# Minibinder edits against histone deacetylase 6

The target is histone deacetylase 6 from Ecdysozoa, possibly a single domain of it.

Target sequence: MYAVVPLEWCPHLTQVTDVPVSGLKTSQPCEECQDHSENWVCLTCYKVLCGRFVNEHMLMHGITNEHYMVLSLSDLSVWCYSCDAYIHHSILHEVKRAAHLDKFGMDIPS

Starting binder: QNHSKEILKELLKEVFHLQEYGSSEEAFEEALERIERYLEHEEFDEETKKYLQELYKMAQRYFLRYYKPR

Predicted complex (target, then binder):
Amino acid sequence: MYAVVPLEWCPHLTQVTDVPVSGLKTSQPCEECQDHSENWVCLTCYKVLCGRFVNEHMLMHGITNEHYMVLSLSDLSVWCYSCDAYIHHSILHEVKRAAHLDKFGMDIPS
Amino acid sequence: QNHSKEILKELLKEVFHLQEYGSSEEAFEEALERIERYLEHEEFDEETKKYLQELYKMAQRYFLRYYKPR
Repeated sequence: MYAVVPLEWCPHLTQVTDVPVSGLKTSQPCEECQDHSENWVCLTCYKVLCGRFVNEHMLMHGITNEHYMVLSLSDLSVWCYSCDAYIHHSILHEVKRAAHLDKFGMDIPS
Repeated sequence: QNHSKEILKELLKEVFHLQEYGSSEEAFEEALERIERYLEHEEFDEETKKYLQELYKMAQRYFLRYYKPR
């Protein structure tokens, strides 16, 4: 049985930047291929690009730009491409809150 | 009392809390079961029901990724 808590720290957390003033658009399609089905947002530059079950544009972006921290717009999990792991850390609170707000229309208290 | 929006707000807070604090598999599973029972046994207006269904789908995917990775 996998009773696994994600990594509580990763060296790439320093790449996470402030949520854009305009917020997040959780329904935004991939900026490269326009697919809507499974997208991530880069936590460094906030491009929205598709995951591995579509065309892997977010992975390509991460390799090219060395941006490793990404948030799933479908379920709000955070992945680090370099550490190959899901990450949980308090600095991710604000971006998760912004995503919850957009998906549900409510401000979620911390 | 059937306070649809209050129920939704409490469940949103619970899921957000579980995602923030790295809850045990059991605690997260219990939250998913609670949401499922609300969807099966409570009457909600259409808007609230849509949000609750979306919350459940999101939480279930998150749970699988964090506790049942492929």

All structures and binding changes here are computed predictions, not measurements.

## Design 1: R61V

Binder R61, in helix 3, lies against target D75. For this binder, R61V is predicted to help binding, and the variant becomes the current lead.

Valine keeps the D75 contact. Elsewhere, binder E20 gains a salt bridge to target K96, and binder Y66 a backbone hydrogen bond to target V4. The arginine had no salt bridge to lose, so a compact side chain may be enough here.

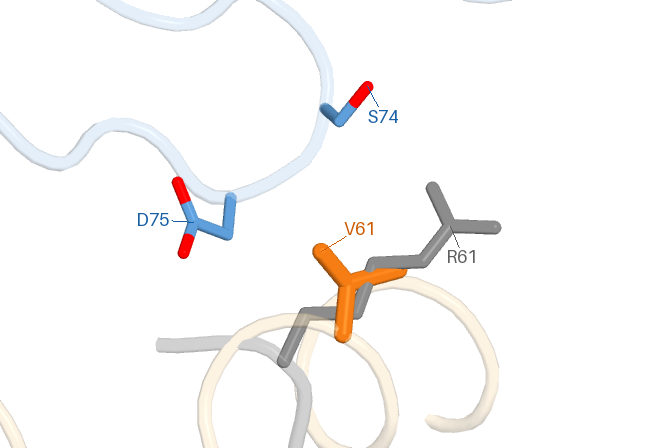
R61V beside target S74 and D75, with the old side chain gray, the new one orange and target residues blue. Only one of the repeated predictions is pictured each time, with dashes for its possible hydrogen bonds; the discussion ignores those that don't recur across predictions.

## Design 2: E25W + M58N

Binder E25, in helix 2, has no steady contact, while M58, in helix 3, nestles among target D75, L76, K103 and F104. For this variant, predicted affinity falls sharply relative to the current lead.

No reliable complex emerges. Short, polar asparagine probably replaces methionine poorly against leucine and phenylalanine, though E25W may share the blame.

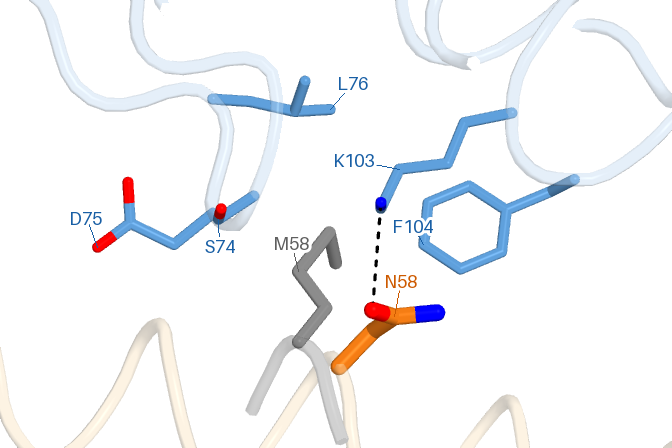
M58N with target S74, D75, L76, K103 and F104.

## Design 3: K9Q + L55M

Binder K9, in helix 1, touches target M106, and binder L55, in helix 3, rests on target F104. With K9Q + L55M, modelled binding weakens greatly.

The binder's placement becomes uncertain. F104 may prefer a branched leucine to a flexible methionine, but the two edits cannot be separated.

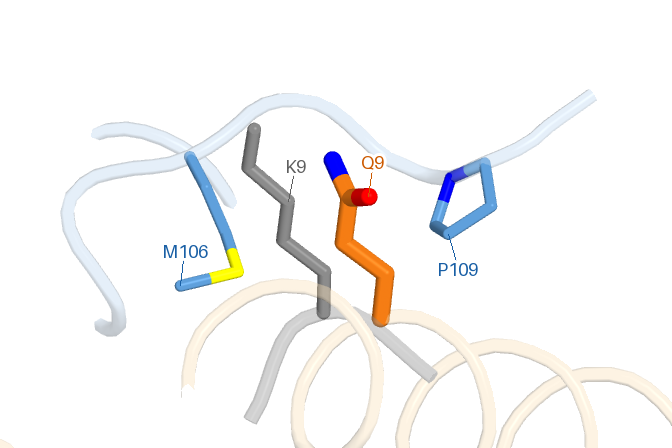
K9Q with target M106 and P109.

## Design 4: Y51K + Y66L

Binder Y51, in helix 3, contacts target K103 and F104. Binder Y66, in the C-terminal loop, lies against target S77 and Y86 and bonds backbone to backbone with V4. For this binder, the pair is predicted to hinder binding.

The pose shifts, leaving K51 on target F104 and L66 on target A3, and binder R65 loses its salt bridge to target D75. Losing either aromatic ring could loosen the fit.

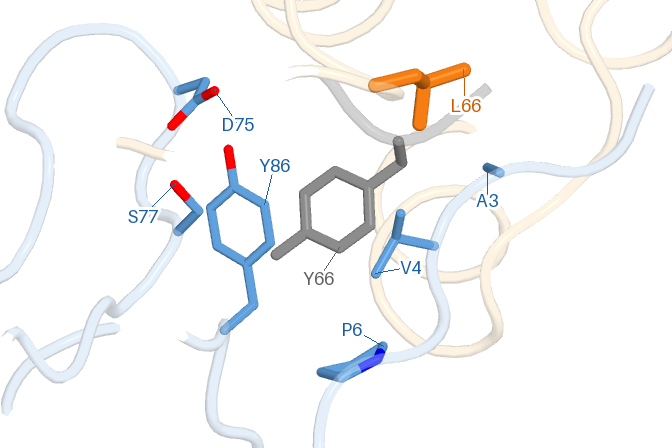
Y66L with target A3, V4, P6, D75, S77 and Y86.

## Design 5: E20N

Binder E20, in helix 1, hydrogen-bonds to target H88 and H93 and forms a salt bridge with K96. For the E20N variant, computed affinity falls.

Asparagine hydrogen-bonds to H88 and K96 but loses H93 and the salt bridge. Binder Y66 also loses its bond to target V4. In this pose, the longer, charged glutamate seems the better fit.

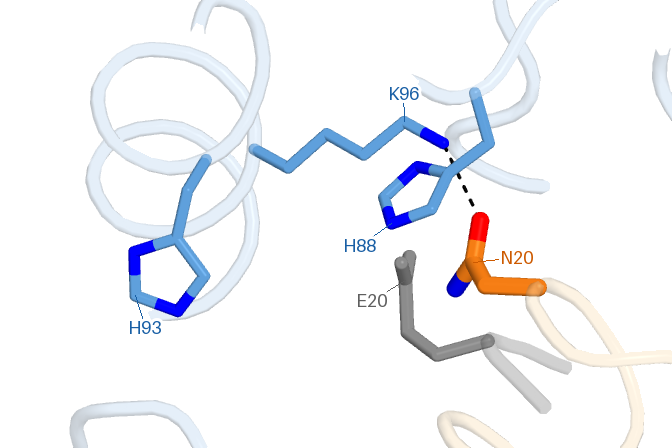
E20N with target H88, H93 and K96.

## Design 6: L64R

Binder L64, in helix 3, makes no lasting contact with the target. With L64R, predicted binding improves greatly, and the edit joins R61V in the current lead.

Arginine makes no lasting contact either, so the effect is probably indirect. Binder E25 now reaches target M1, and binder K68 forms a backbone hydrogen bond with target Y2.

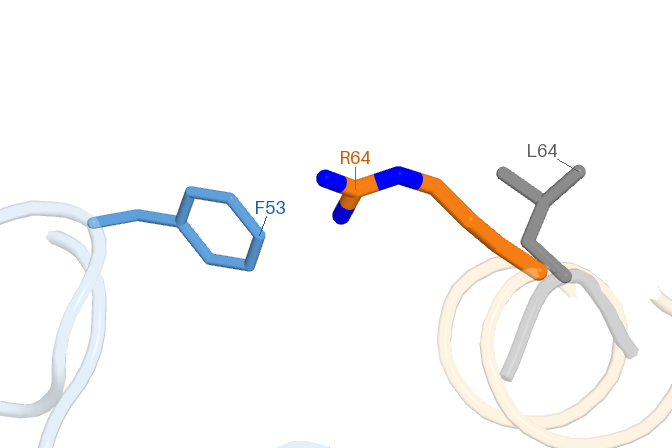
L64R with target F53.

## Design 7: E20N

In the current lead, binder E20 still bonds to target H88, H93 and K96. For this binder, E20N is predicted to hinder binding severely.

Asparagine touches H88 and hydrogen-bonds to K96, but the histidine bonds and the salt bridge are gone. As in design 5, this pose appears to depend on the glutamate.

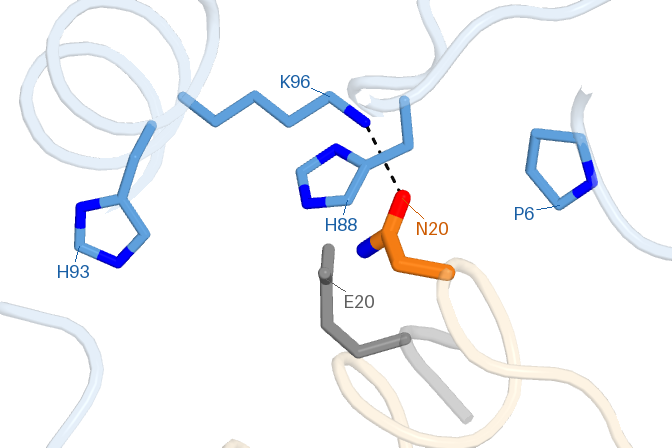
E20N with target P6, H88, H93 and K96.

## Design 8: R70P

R70, the binder's last residue, only grazes target M1 and Y2. For the R70P variant, expected affinity falls.

Proline settles against target W40, W79 and Y86. Meanwhile, hydrogen bonds from binder E20 to target H88 and from binder R65 to target S72 disappear. The rigid proline may gain its aromatic contacts at the expense of the fit elsewhere.

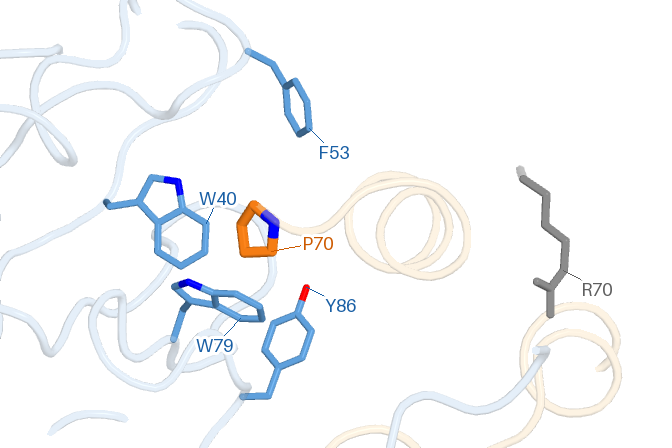
R70P with target W40, F53, W79 and Y86, the old binder laid onto the new pose.

## Design 9: E20F + M58Q

Binder E20 bonds to target H88, H93 and K96, while binder M58 sits against target D75, L76, K103 and F104. With E20F + M58Q, modelled binding weakens drastically.

The model finds no dependable arrangement. Either edit could be responsible, since one removes side-chain hydrogen bonding and the other puts an amide on a partly hydrophobic patch.

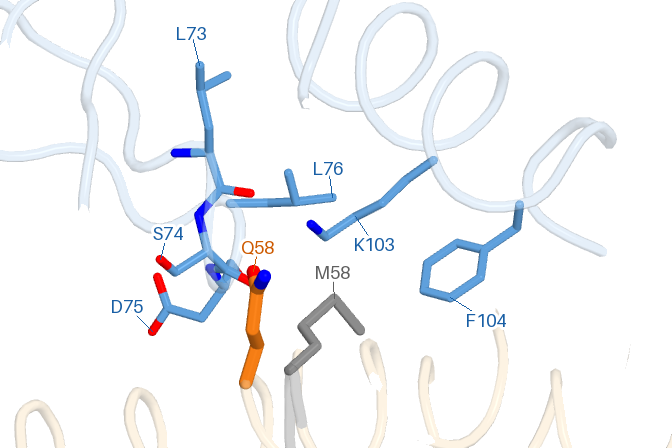
M58Q with target L73, S74, D75, L76, K103 and F104, the variant laid onto the earlier design's pose.

## Design 10: F16N

Binder F16, in helix 1, leans on target I108. For this binder, F16N is predicted to hinder binding badly.

Asparagine hydrogen-bonds to target H100 but leaves I108, and binder E20 loses its bond to target H88. The new polar contact apparently cannot make up for a large hydrophobic ring.

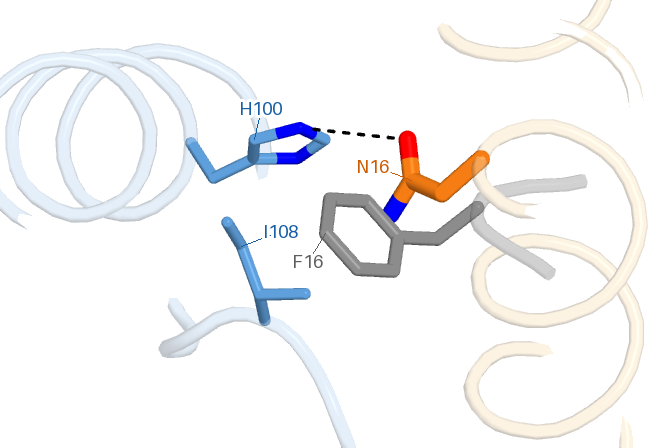
F16N with target H100 and I108.

## Design 11: E20N + R65Y

Binder E20 bonds to target H88, H93 and K96. Binder R65, in helix 3, forms salt bridges with target E38 and D75, hydrogen-bonds to S72 and touches W40 and Y86. For this variant, predicted affinity rises, and both edits enter the current lead.

The pose shifts. N20 touches target H88 and hydrogen-bonds to K96, Y65 rests on target F53, and binder R70 takes over the E38 and D75 salt bridges. Design 7 differs only in lacking R65Y, so that edit makes the difference when N20 is present, perhaps by vacating the acidic site for R70. Whether N20 itself helps is unknown.

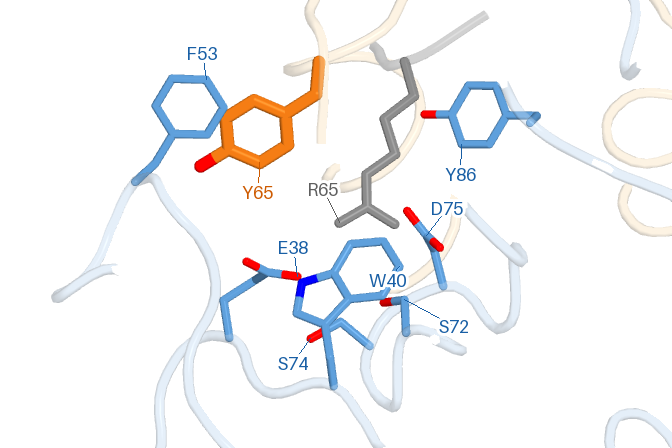
R65Y with target E38, W40, F53, S72, S74, D75 and Y86.

## Design 12: R70P

Binder R70 now pairs with target E38 and D75, lies against W40, W79 and Y86, and hydrogen-bonds to Y86 and, through its backbone, R52. With R70P, computed binding weakens markedly.

Proline keeps the aromatic contacts but none of the polar ones. The lost salt bridges probably add to the cost that proline already carried in design 8.

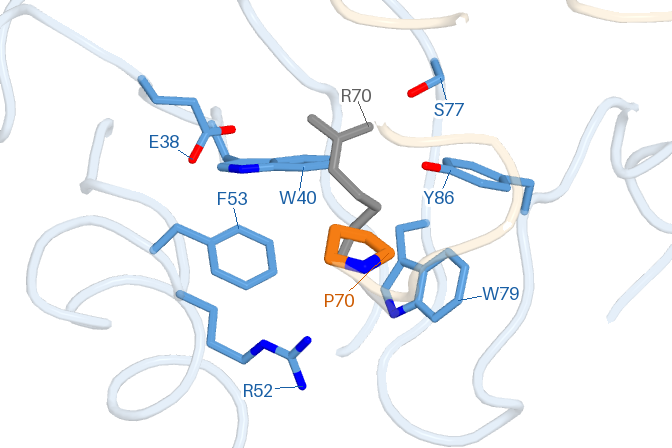
R70P with target E38, W40, R52, F53, S77, W79 and Y86.

## Design 13: S23A

Binder S23, in the loop after helix 1, shares a backbone hydrogen bond with target V4. For this binder, S23A is predicted to be roughly binding-neutral, and it is not kept.

Alanine makes the same bond, which suggests the serine hydroxyl is dispensable.

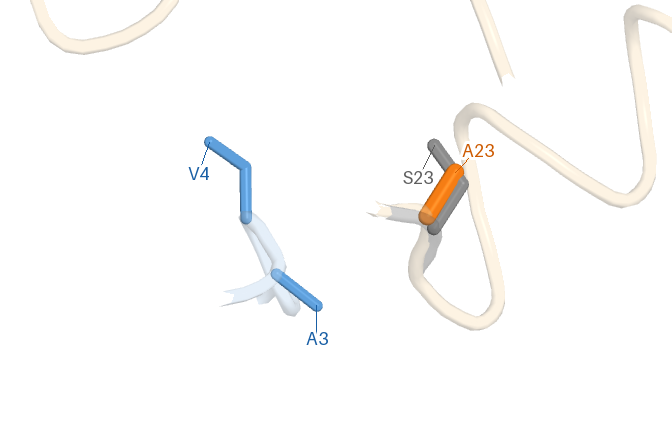
S23A with target A3 and V4.

## Design 14: K13R + R70P

Binder K13, in helix 1, touches target P109 and S110, while binder R70 bridges target E38 and D75 beside W40, W79 and Y86. For this variant, modelled affinity falls steeply.

R13 adds a hydrogen bond to the S110 backbone. P70 keeps the aromatic contacts and the backbone bond to target R52 but loses the salt bridges. Given design 12, R70P is the likely cause, and K13R does not rescue it.

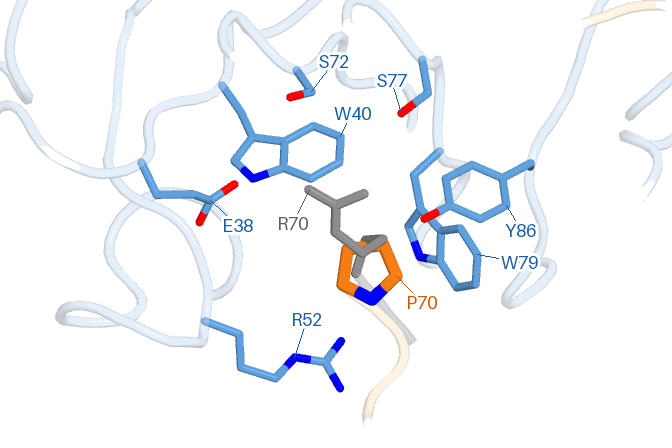
R70P with target E38, W40, R52, S72, S77, W79 and Y86.

## Design 15: P69W

Binder P69, in the C-terminal loop, rests on target W79. With P69W, predicted binding holds about steady, and the current lead is unchanged.

Tryptophan keeps W79, reaches target D84 and bonds through its backbone to target R52. The contacts do not explain why this brings no gain.

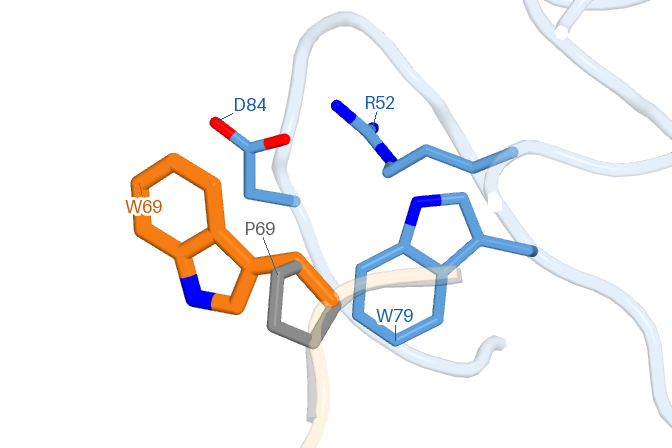
P69W with target R52, W79 and D84.

## Design 16: K5S + P69R

Binder K5, in helix 1, brushes target M106, and binder P69 sits on target W79. For this binder, the pair is expected to be about binding-neutral, and neither edit is kept.

S5 has no steady contact. R69 leaves W79, forms a salt bridge with target D84 and takes over binder R70's backbone bond to target R52. It also brings its positive charge close to R52, so gains and losses may cancel.

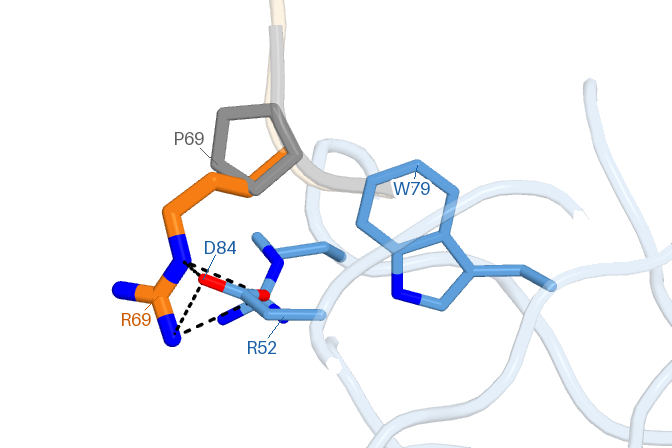
P69R with target R52, W79 and D84.

## The final design

Design 11, carrying E20N + R61V + L64R + R65Y, is the best overall. It is predicted to bind far better than the starting binder, with a confidently modelled interface.

Final binder: QNHSKEILKELLKEVFHLQNYGSSEEAFEEALERIERYLEHEEFDEETKKYLQELYKMAQVYFRYYYKPR

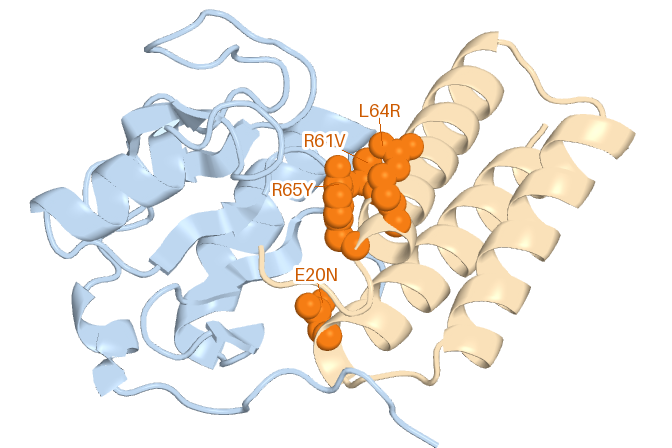
The final complex, with the target pale blue, the binder pale orange and side chains that differ from the start as orange spheres.

## What this target wants from a binder

The predictions favor hydrophobic side chains against target L76, F104, M106 and I108, supplied by binder L12, F16, Y51, L55 and M58. The clearest evidence is for F16, as L12 is untested and the others change only in paired edits.

They also favor an arginine at target E38 and D75, beside W40, W79 and Y86. Binder R70 fills that role once Y65 lies on target F53. Near target H88 and K96, binder position 20 does better as glutamate while R65 is present, and asparagine is accepted alongside Y65. Valine is preferred to arginine at binder position 61, and arginine to leucine at 64, despite making no steady contact.

Binder positions 23 and 69 appear tolerant. The predictions argue against proline at 70 and against polar replacements at 16 and probably 58. New contacts alone do not guarantee better predicted binding.